Substitutions in a minibinder against a Bacteroidia restriction enzyme domain protein

The target was the type I restriction enzyme R protein N-terminal domain-containing protein from Bacteroidia.

Target sequence: MQALKLPPFDARVKEEKGKKHIFDIIRKKFVVLTPEEWVRQHFIHFMLAAKYPASLMAVERMVVVNGLRQRADIVLYNRQGKPALIVECKAPEVPVNNTTLAQAARYNIPLQVDYLVVTNGMDNYCILLDKTGQNHQVIGQMPDFETINGKTV

Starting binder sequence: MKKRYKVTYTNRDGEKKIAYADQEEDEYGETIFVLRAEGSDEPIKEANSLEDLRDFVEYLAPPNTVKFELIEVIQ

Computed backbone of the complex, before any changes:
Amino acid sequence: MQALKLPPFDARVKEEKGKKHIFDIIRKKFVVLTPEEWVRQHFIHFMLAAKYPASLMAVERMVVVNGLRQRADIVLYNRQGKPALIVECKAPEVPVNNTTLAQAARYNIPLQVDYLVVTNGMDNYCILLDKTGQNHQVIGQMPDFETINGKTV
Amino acid sequence: MKKRYKVTYTNRDGEKKIAYADQEEDEYGETIFVLRAEGSDEPIKEANSLEDLRDFVEYLAPPNTVKFELIEVIQ
Repeated sequence: MQALKLPPFDARVKEEKGKKHIFDIIRKKFVVLTPEEWVRQHFIHFMLAAKYPASLMAVERMVVVNGLRQRADIVLYNRQGKPALIVECKAPEVPVNNTTLAQAARYNIPLQVDYLVVTNGMDNYCILLDKTGQNHQVIGQMPDFETINGKTV
Repeated sequence: MKKRYKVTYTNRDGEKKIAYADQEEDEYGETIFVLRAEGSDEPIKEANSLEDLRDFVEYLAPPNTVKFELIEVIQ
């Protein structure tokens, strides 16, 4: 497995019909292990180690805000039951640059989340979005869970 | 067989809330449970099991304020 610039975790990997599968502790099932899935699983465990509650996370699930339905790689809900932070995962070979971040910010405006993370497992960016989604600020580290619950849409 | 639960809880602002957890299928045919507030068609959250949905609601509420009550089973 490719080494990422995210903390390692105890991955449960098995091979089934010639394809590697990794256990997802949020979805509670084995999924096909791709380069993007490797990044996603690393980031899930990074969030859990940072004390983000598993029960407020969803992985590869539809998120609905004001009638708009979008599929999210990882979403964290706040204690009011609203989506508050979205993670977009890319395979490690996919570059993450200012154009990528701007596109991700625009794409996620309709979800009205305060925070957007874009990661390829080598570069990790956390973006604070304003309520219009027209401006974004790259912040130096992910907010802790208490900070997330003080900023909701 | 589809199940519907009435969910009652007191949120962290002290407001009593009524919601419904409906057993449905996702786009892949897998069983999910969808939480919606009383009077709304907009999903609050989908979960892969009733246990996961209960854990979600328990984070919205002070301890011991959450009830799930089976109110309907459709063949």

All structures and outcomes here were computed, and none was measured.

1. E46K/D52N made the binder's predicted binding far worse. Both original residues had formed salt bridges, E46 with the target's R61 and R69, and D52 with its K28. The mutant put a positive charge beside two arginines, left the lysine without its acidic partner and had no reliable docking pose. Either substitution could have been responsible, and the starting design remained the running best.

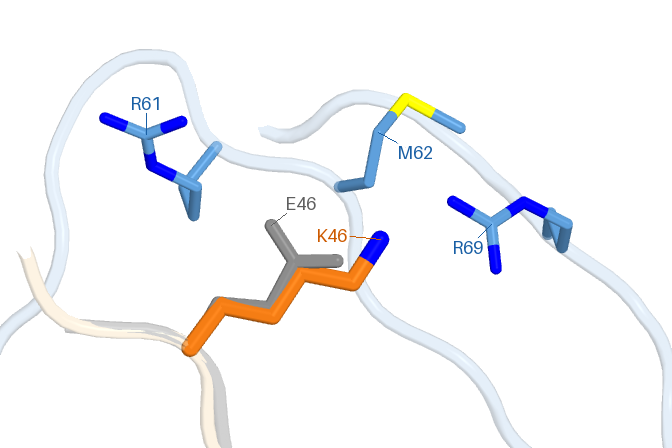
E46K overlaid on the earlier pose near target R61, M62 and R69, with the old side chain gray, the new one orange and target residues blue. Each close-up shows one of several predicted models, with close polar atoms joined by dashes; a bond that most other predictions lack is treated as absent in the text.

2. The short version for F56M/L60Y: far worse predicted binding. On the binder's helix, F56 had rested against target L56, Y77 and G81, and L60 against target R79 and G81. The model could no longer place the binder with confidence. Losing a rigid ring and adding a bulky one a turn away may have spoiled the fit, though the two effects could not be separated.

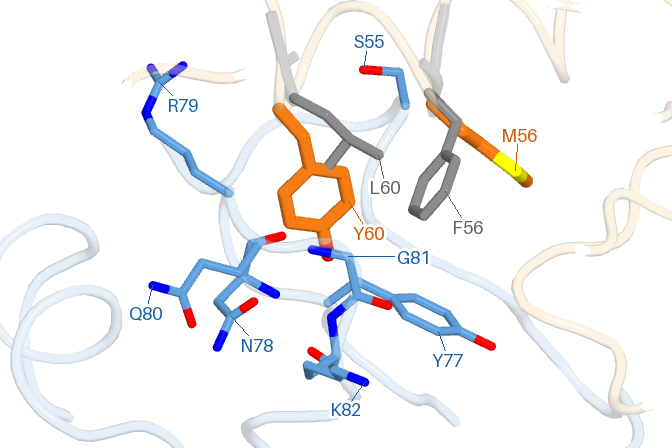
F56M/L60Y overlaid on the earlier pose, with target Y77, R79 and G81.

3. The I44L mutant's predicted affinity was lower than that of the running best. I44, in the binder's fourth strand, had only grazed target Y77 and G81, and leucine grazed Y77 alone. Elsewhere, binder N48 gained a hydrogen bond to the backbone of target R27. These small changes did not explain the decline.

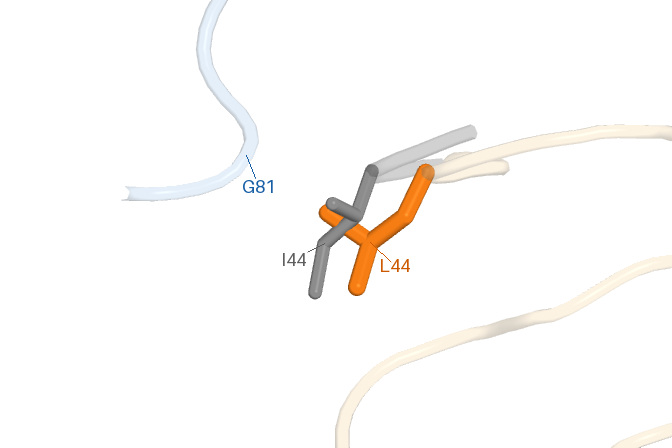
I44L beside target G81.

4. The predicted effect of L60N was much weaker binding. With asparagine replacing the leucine that had lain against target R79 and G81, no dependable pose emerged. A glycine and the aliphatic stem of an arginine offer a surface for nonpolar contact, which a short polar amide would presumably cover poorly.

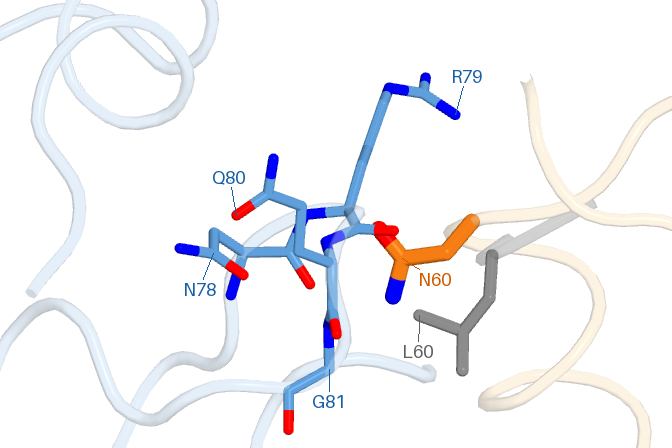
L60N overlaid on the earlier pose, with target N78, R79, Q80 and G81.

5. With E42F in place, the binder was predicted to hold the target much more loosely. From a binder loop, E42 had lain along target V64, V65 and N66 and made hydrogen bonds to the backbone of N66 and G67. The mutant's placement was uncertain. Although the valines might seem to invite a hydrophobic partner, a phenyl ring cannot accept backbone hydrogen bonds as a carboxylate does, and that probably mattered more.

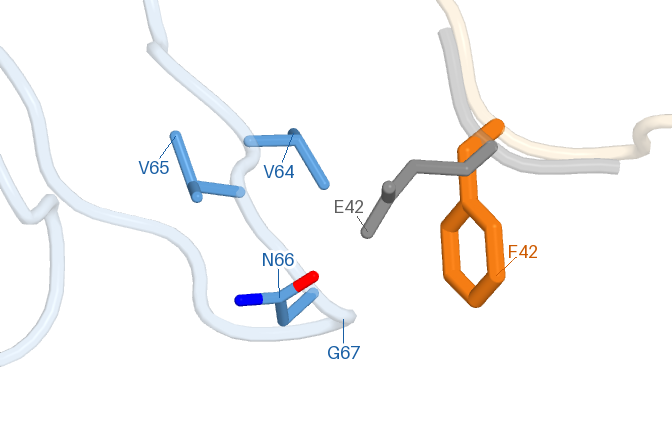
E42F beside target V64, V65, N66 and G67.

6. If I had to sum up the prediction for E46V in a word, it would be worse. Valine removed the charge that had paired this strand position with target R61 and R69, and the model found no convincing pose. A short nonpolar side chain seemed a poor neighbor for two arginines. The decline was smaller than for E46K/D52N, but that mutant had also altered a second site.

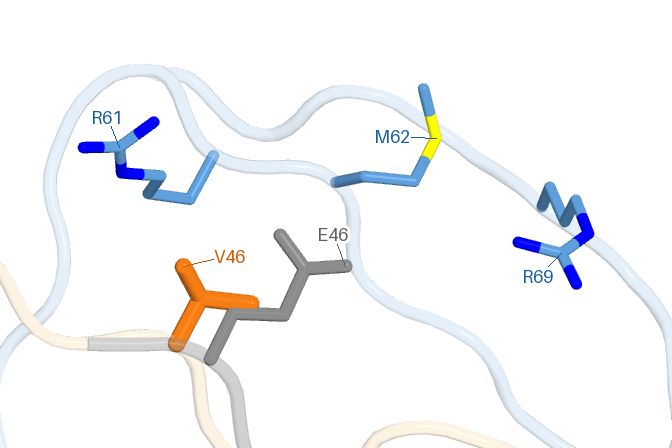
E46V beside target R61, M62 and R69.

7. Y59R made the binder a far worse partner in the predictions. Y59, on the helix, had contacted target P53, S55, L56 and R79, with a hydrogen bond to R79 through its own backbone. The mutant did not dock reliably. Arginine brought a positive charge close to target R79, so repulsion was a plausible cause.

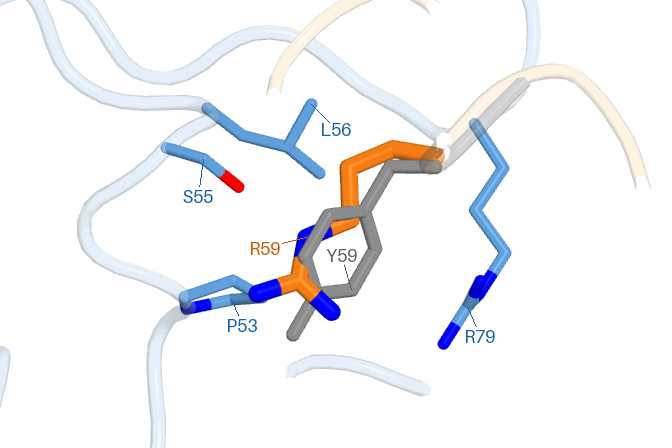
Y59R overlaid on the earlier pose, with target P53, S55, L56 and R79.

8. For D52Y, the short version was much poorer predicted binding. This time the helix's salt bridge to target K28 was removed with binder E46 left intact, and that was enough to leave the pose unresolved. The site appeared to favor a small acid, although tyrosine changed both charge and size, and either could have done the damage.

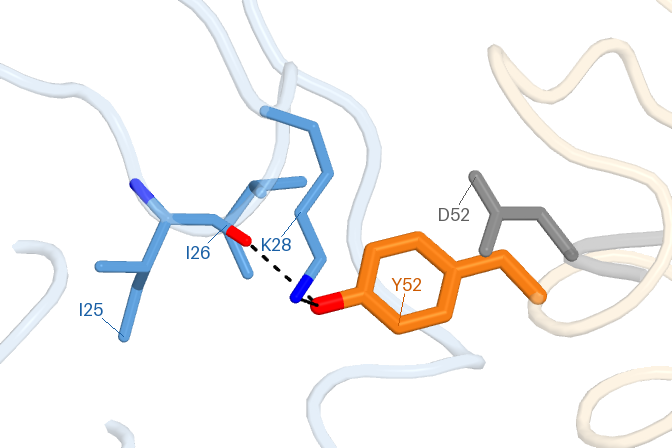
D52Y beside target I25, I26 and K28.

9. Compared with the running best, F56W/L60F had a far lower computed affinity. Both substitutions enlarged side chains that had met the target around Y77, R79 and G81, and no trustworthy pose remained. The patch may have lacked room for larger rings, but the pairing did not reveal which one it tolerated less.

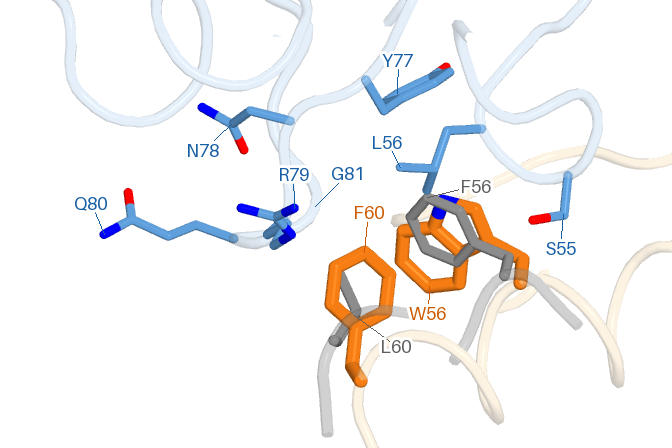
F56W/L60F beside target L56, Y77, R79 and G81.

10. The expected effect of E42Q/F56T was that binding became far weaker. Glutamine kept the length of binder E42 but removed its charge beside the backbone of target N66 and G67. Threonine replaced the ring that had contacted target L56, Y77 and G81. The complex could not be modelled with confidence, and with so drastic a change at binder position 56, the result said little about glutamine itself.

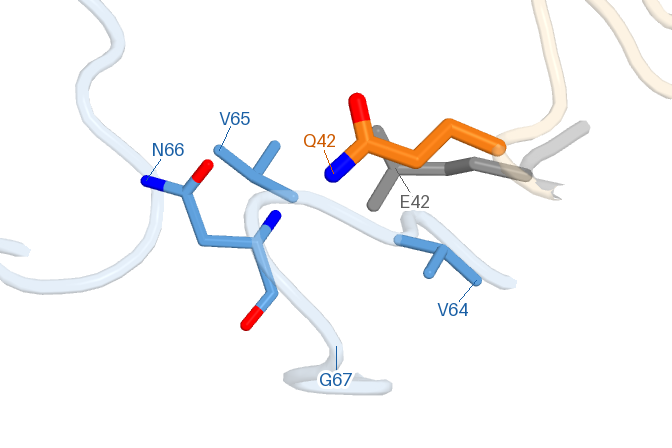
E42Q beside target V64, V65, N66 and G67.

11. Carrying F56V, the binder was modelled as binding much less tightly. This substitution tested the phenylalanine alone, and again no firm pose was found. Valine is hydrophobic but short and β-branched, so it probably could not span target L56, Y77 and G81, and it may also have suited the binder's helix less well.

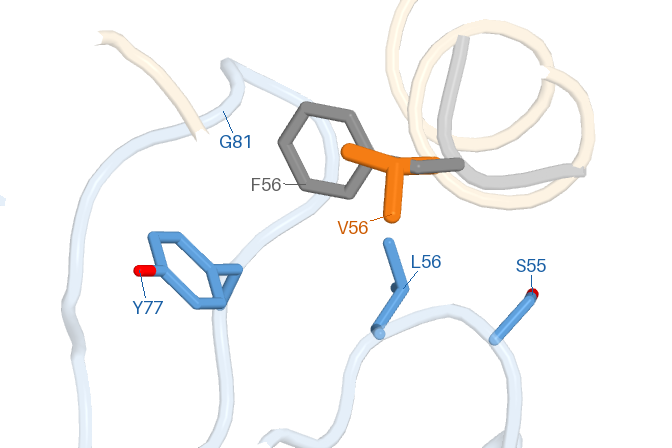
F56V overlaid on the earlier pose, with target S55, L56, Y77 and G81.

12. In a word, the prediction for Y59E was better, and by a wide margin. Glutamate gave up the tyrosine's contact with target P53 and its backbone hydrogen bond to R79, but stayed against target L56. It added a hydrogen bond to target S55 and a salt bridge with R79. Taken with Y59R, this suggested that complementing the arginine's charge was worth more than an aromatic ring here. Y59E was carried forward as the running best.

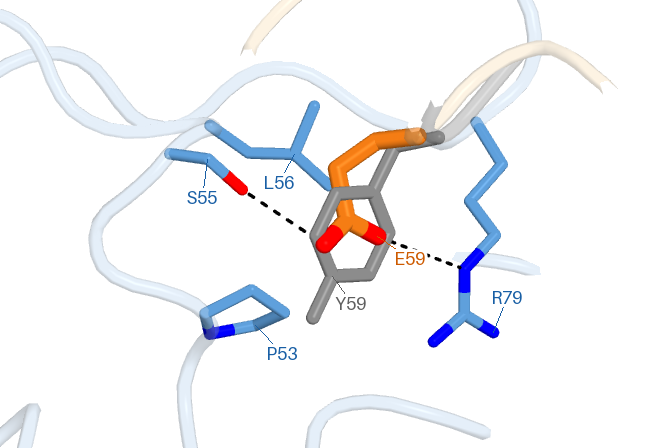
Y59E beside target P53, S55, L56 and R79.

13. K45F/L60I, added to the Y59E design, made its predicted binding better. Binder position 45, in the fourth strand, still lay against target Y77, now with a ring in place of a lysine chain. Isoleucine kept leucine's contacts with target R79 and G81. Elsewhere, binder D52 gained packing against target K28, while binder E46 lost its salt bridge with target R61. An aromatic neighbor could well suit Y77, but this mutant alone could not assign the gain. Both substitutions entered the running best.

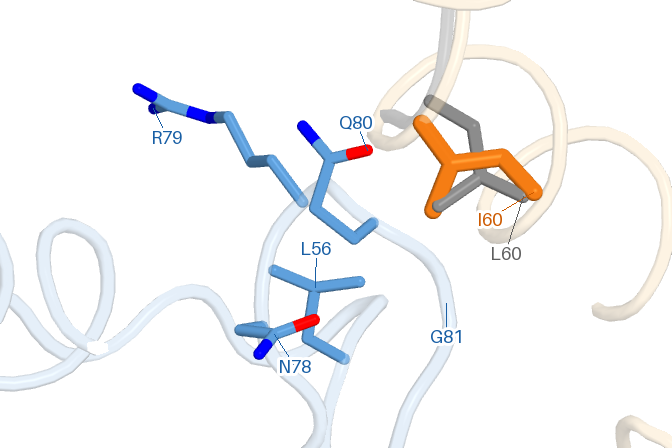
L60I beside target L56, R79 and G81.

14. The short version for E58L: little or no predicted change. Although next in sequence to binder E59, this helix position made no persistent contact with the target as either glutamate or leucine. That presumably explained its indifference to charge, and the running best kept E58.

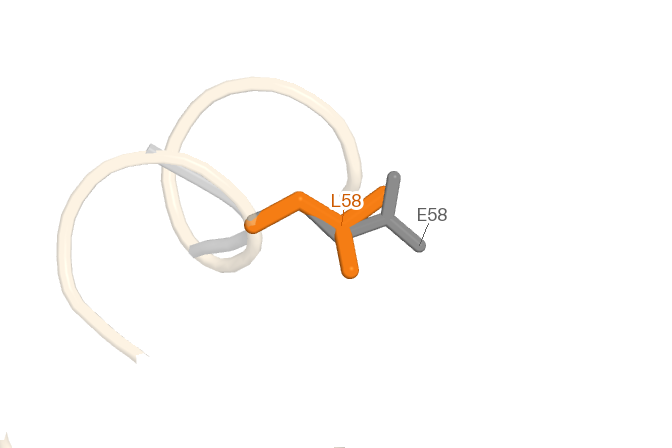
E58L, with no target residue near enough to draw.

15. The E38D/I60L mutant's predicted affinity was about the same as that of the running best. Binder position 38, in a loop, had no lasting target contact with either acid. The restored leucine touched target Q80 as well as R79 and G81, to no evident benefit. This hinted that the earlier gain had owed more to K45F than to L60I. Neither substitution was kept.

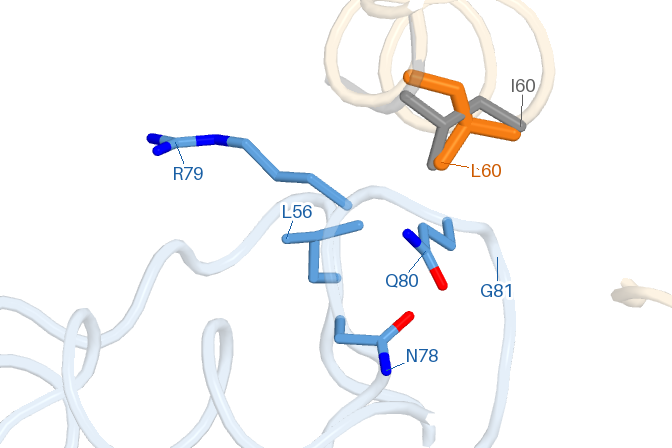
I60L beside target R79, Q80 and G81.

16. The computed effect of I71V was that binding became neither stronger nor weaker. Neither side chain engaged the target consistently from the binder's fifth strand, so trimming a methyl group there apparently cost the interface nothing. The running best was unchanged.

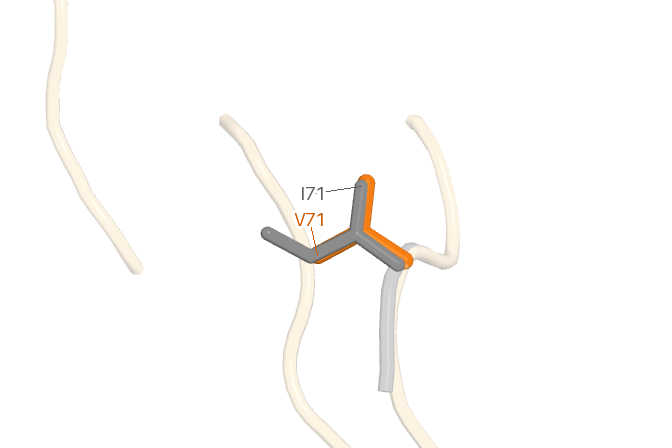
I71V, with no target residue near enough to draw.

17. With F56L, the binder was expected to bind far more loosely. Even alongside the two improvements, removing the ring that met target L56, Y77 and G81 left the model unsure of the pose. Leucine is hydrophobic and favors helices, so helix preference was unlikely to be the whole explanation for F56V. The size and flat face of phenylalanine seemed to matter.

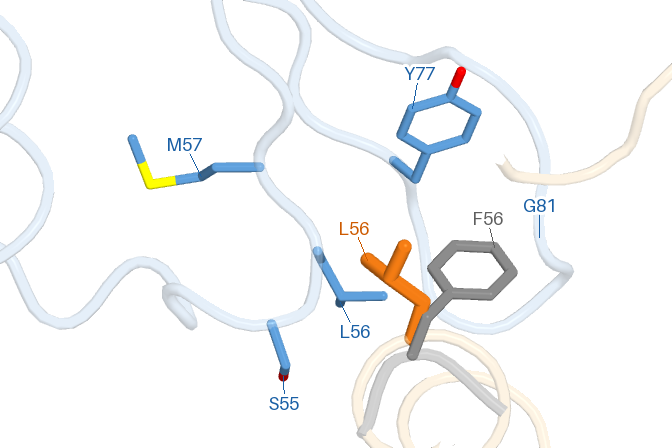
F56L overlaid on the earlier pose, with target S55, L56, M57, Y77 and G81.

18. I would sum up the prediction for I60L/I71V as neutral. Leucine again added target Q80 to its contacts with R79 and G81, and valine made no steady contact. Since I71V had been neutral alone, leucine and isoleucine appeared interchangeable at binder position 60. That pointed again to K45F as the useful half of K45F/L60I, although it was never tested singly. The running best stood.

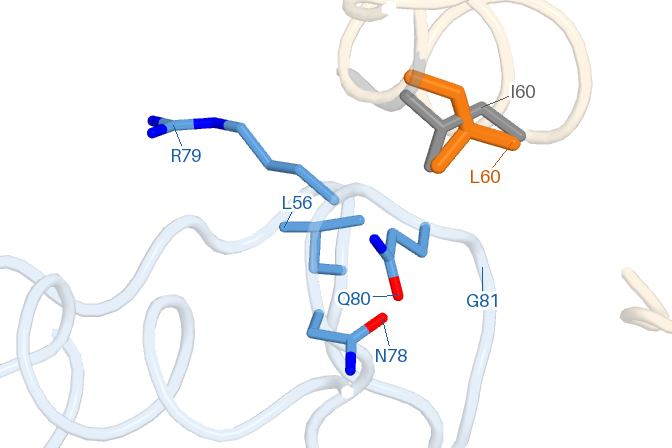
I60L beside target L56, R79, Q80 and G81.

The best design overall was K45F/Y59E/L60I, which had a confidently modelled interface and far better predicted binding than the start.

Final binder sequence: MKKRYKVTYTNRDGEKKIAYADQEEDEYGETIFVLRAEGSDEPIFEANSLEDLRDFVEEIAPPNTVKFELIEVIQ

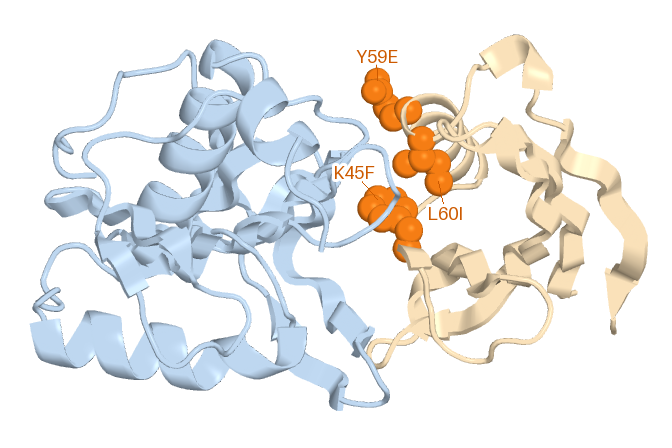
The final complex, with the target pale blue, the binder pale orange and the side chains that differ from the start as orange spheres.

For this target, the predictions favored a closely fitted nonpolar patch supported by acidic side chains. The patch was made of binder F56 against target L56, Y77 and G81, leucine or isoleucine at binder position 60 against R79 and G81, and probably F45 against Y77. Smaller side chains at position 56 and asparagine at 60 were strongly disfavored, as were the double mutants with larger rings at 60.

Among the acids, the predictions favored binder E59 facing target S55 and R79, D52 facing K28, and E42 facing the backbone of N66 and G67. Glutamate was also preferred to valine at binder position 46, although in the final model it only packed against target R61. Binder D26, E27 and E30 formed salt bridges with target R61, R71 and K29, respectively, but were never varied. The changes to avoid were a positive charge at binder position 59, aromatic replacements at 42 or 52, and, for reasons that remained unclear, leucine at 44. The substitutions tried at binder positions 38, 58 and 71, none of which steadily touched the target, offered no predicted gain.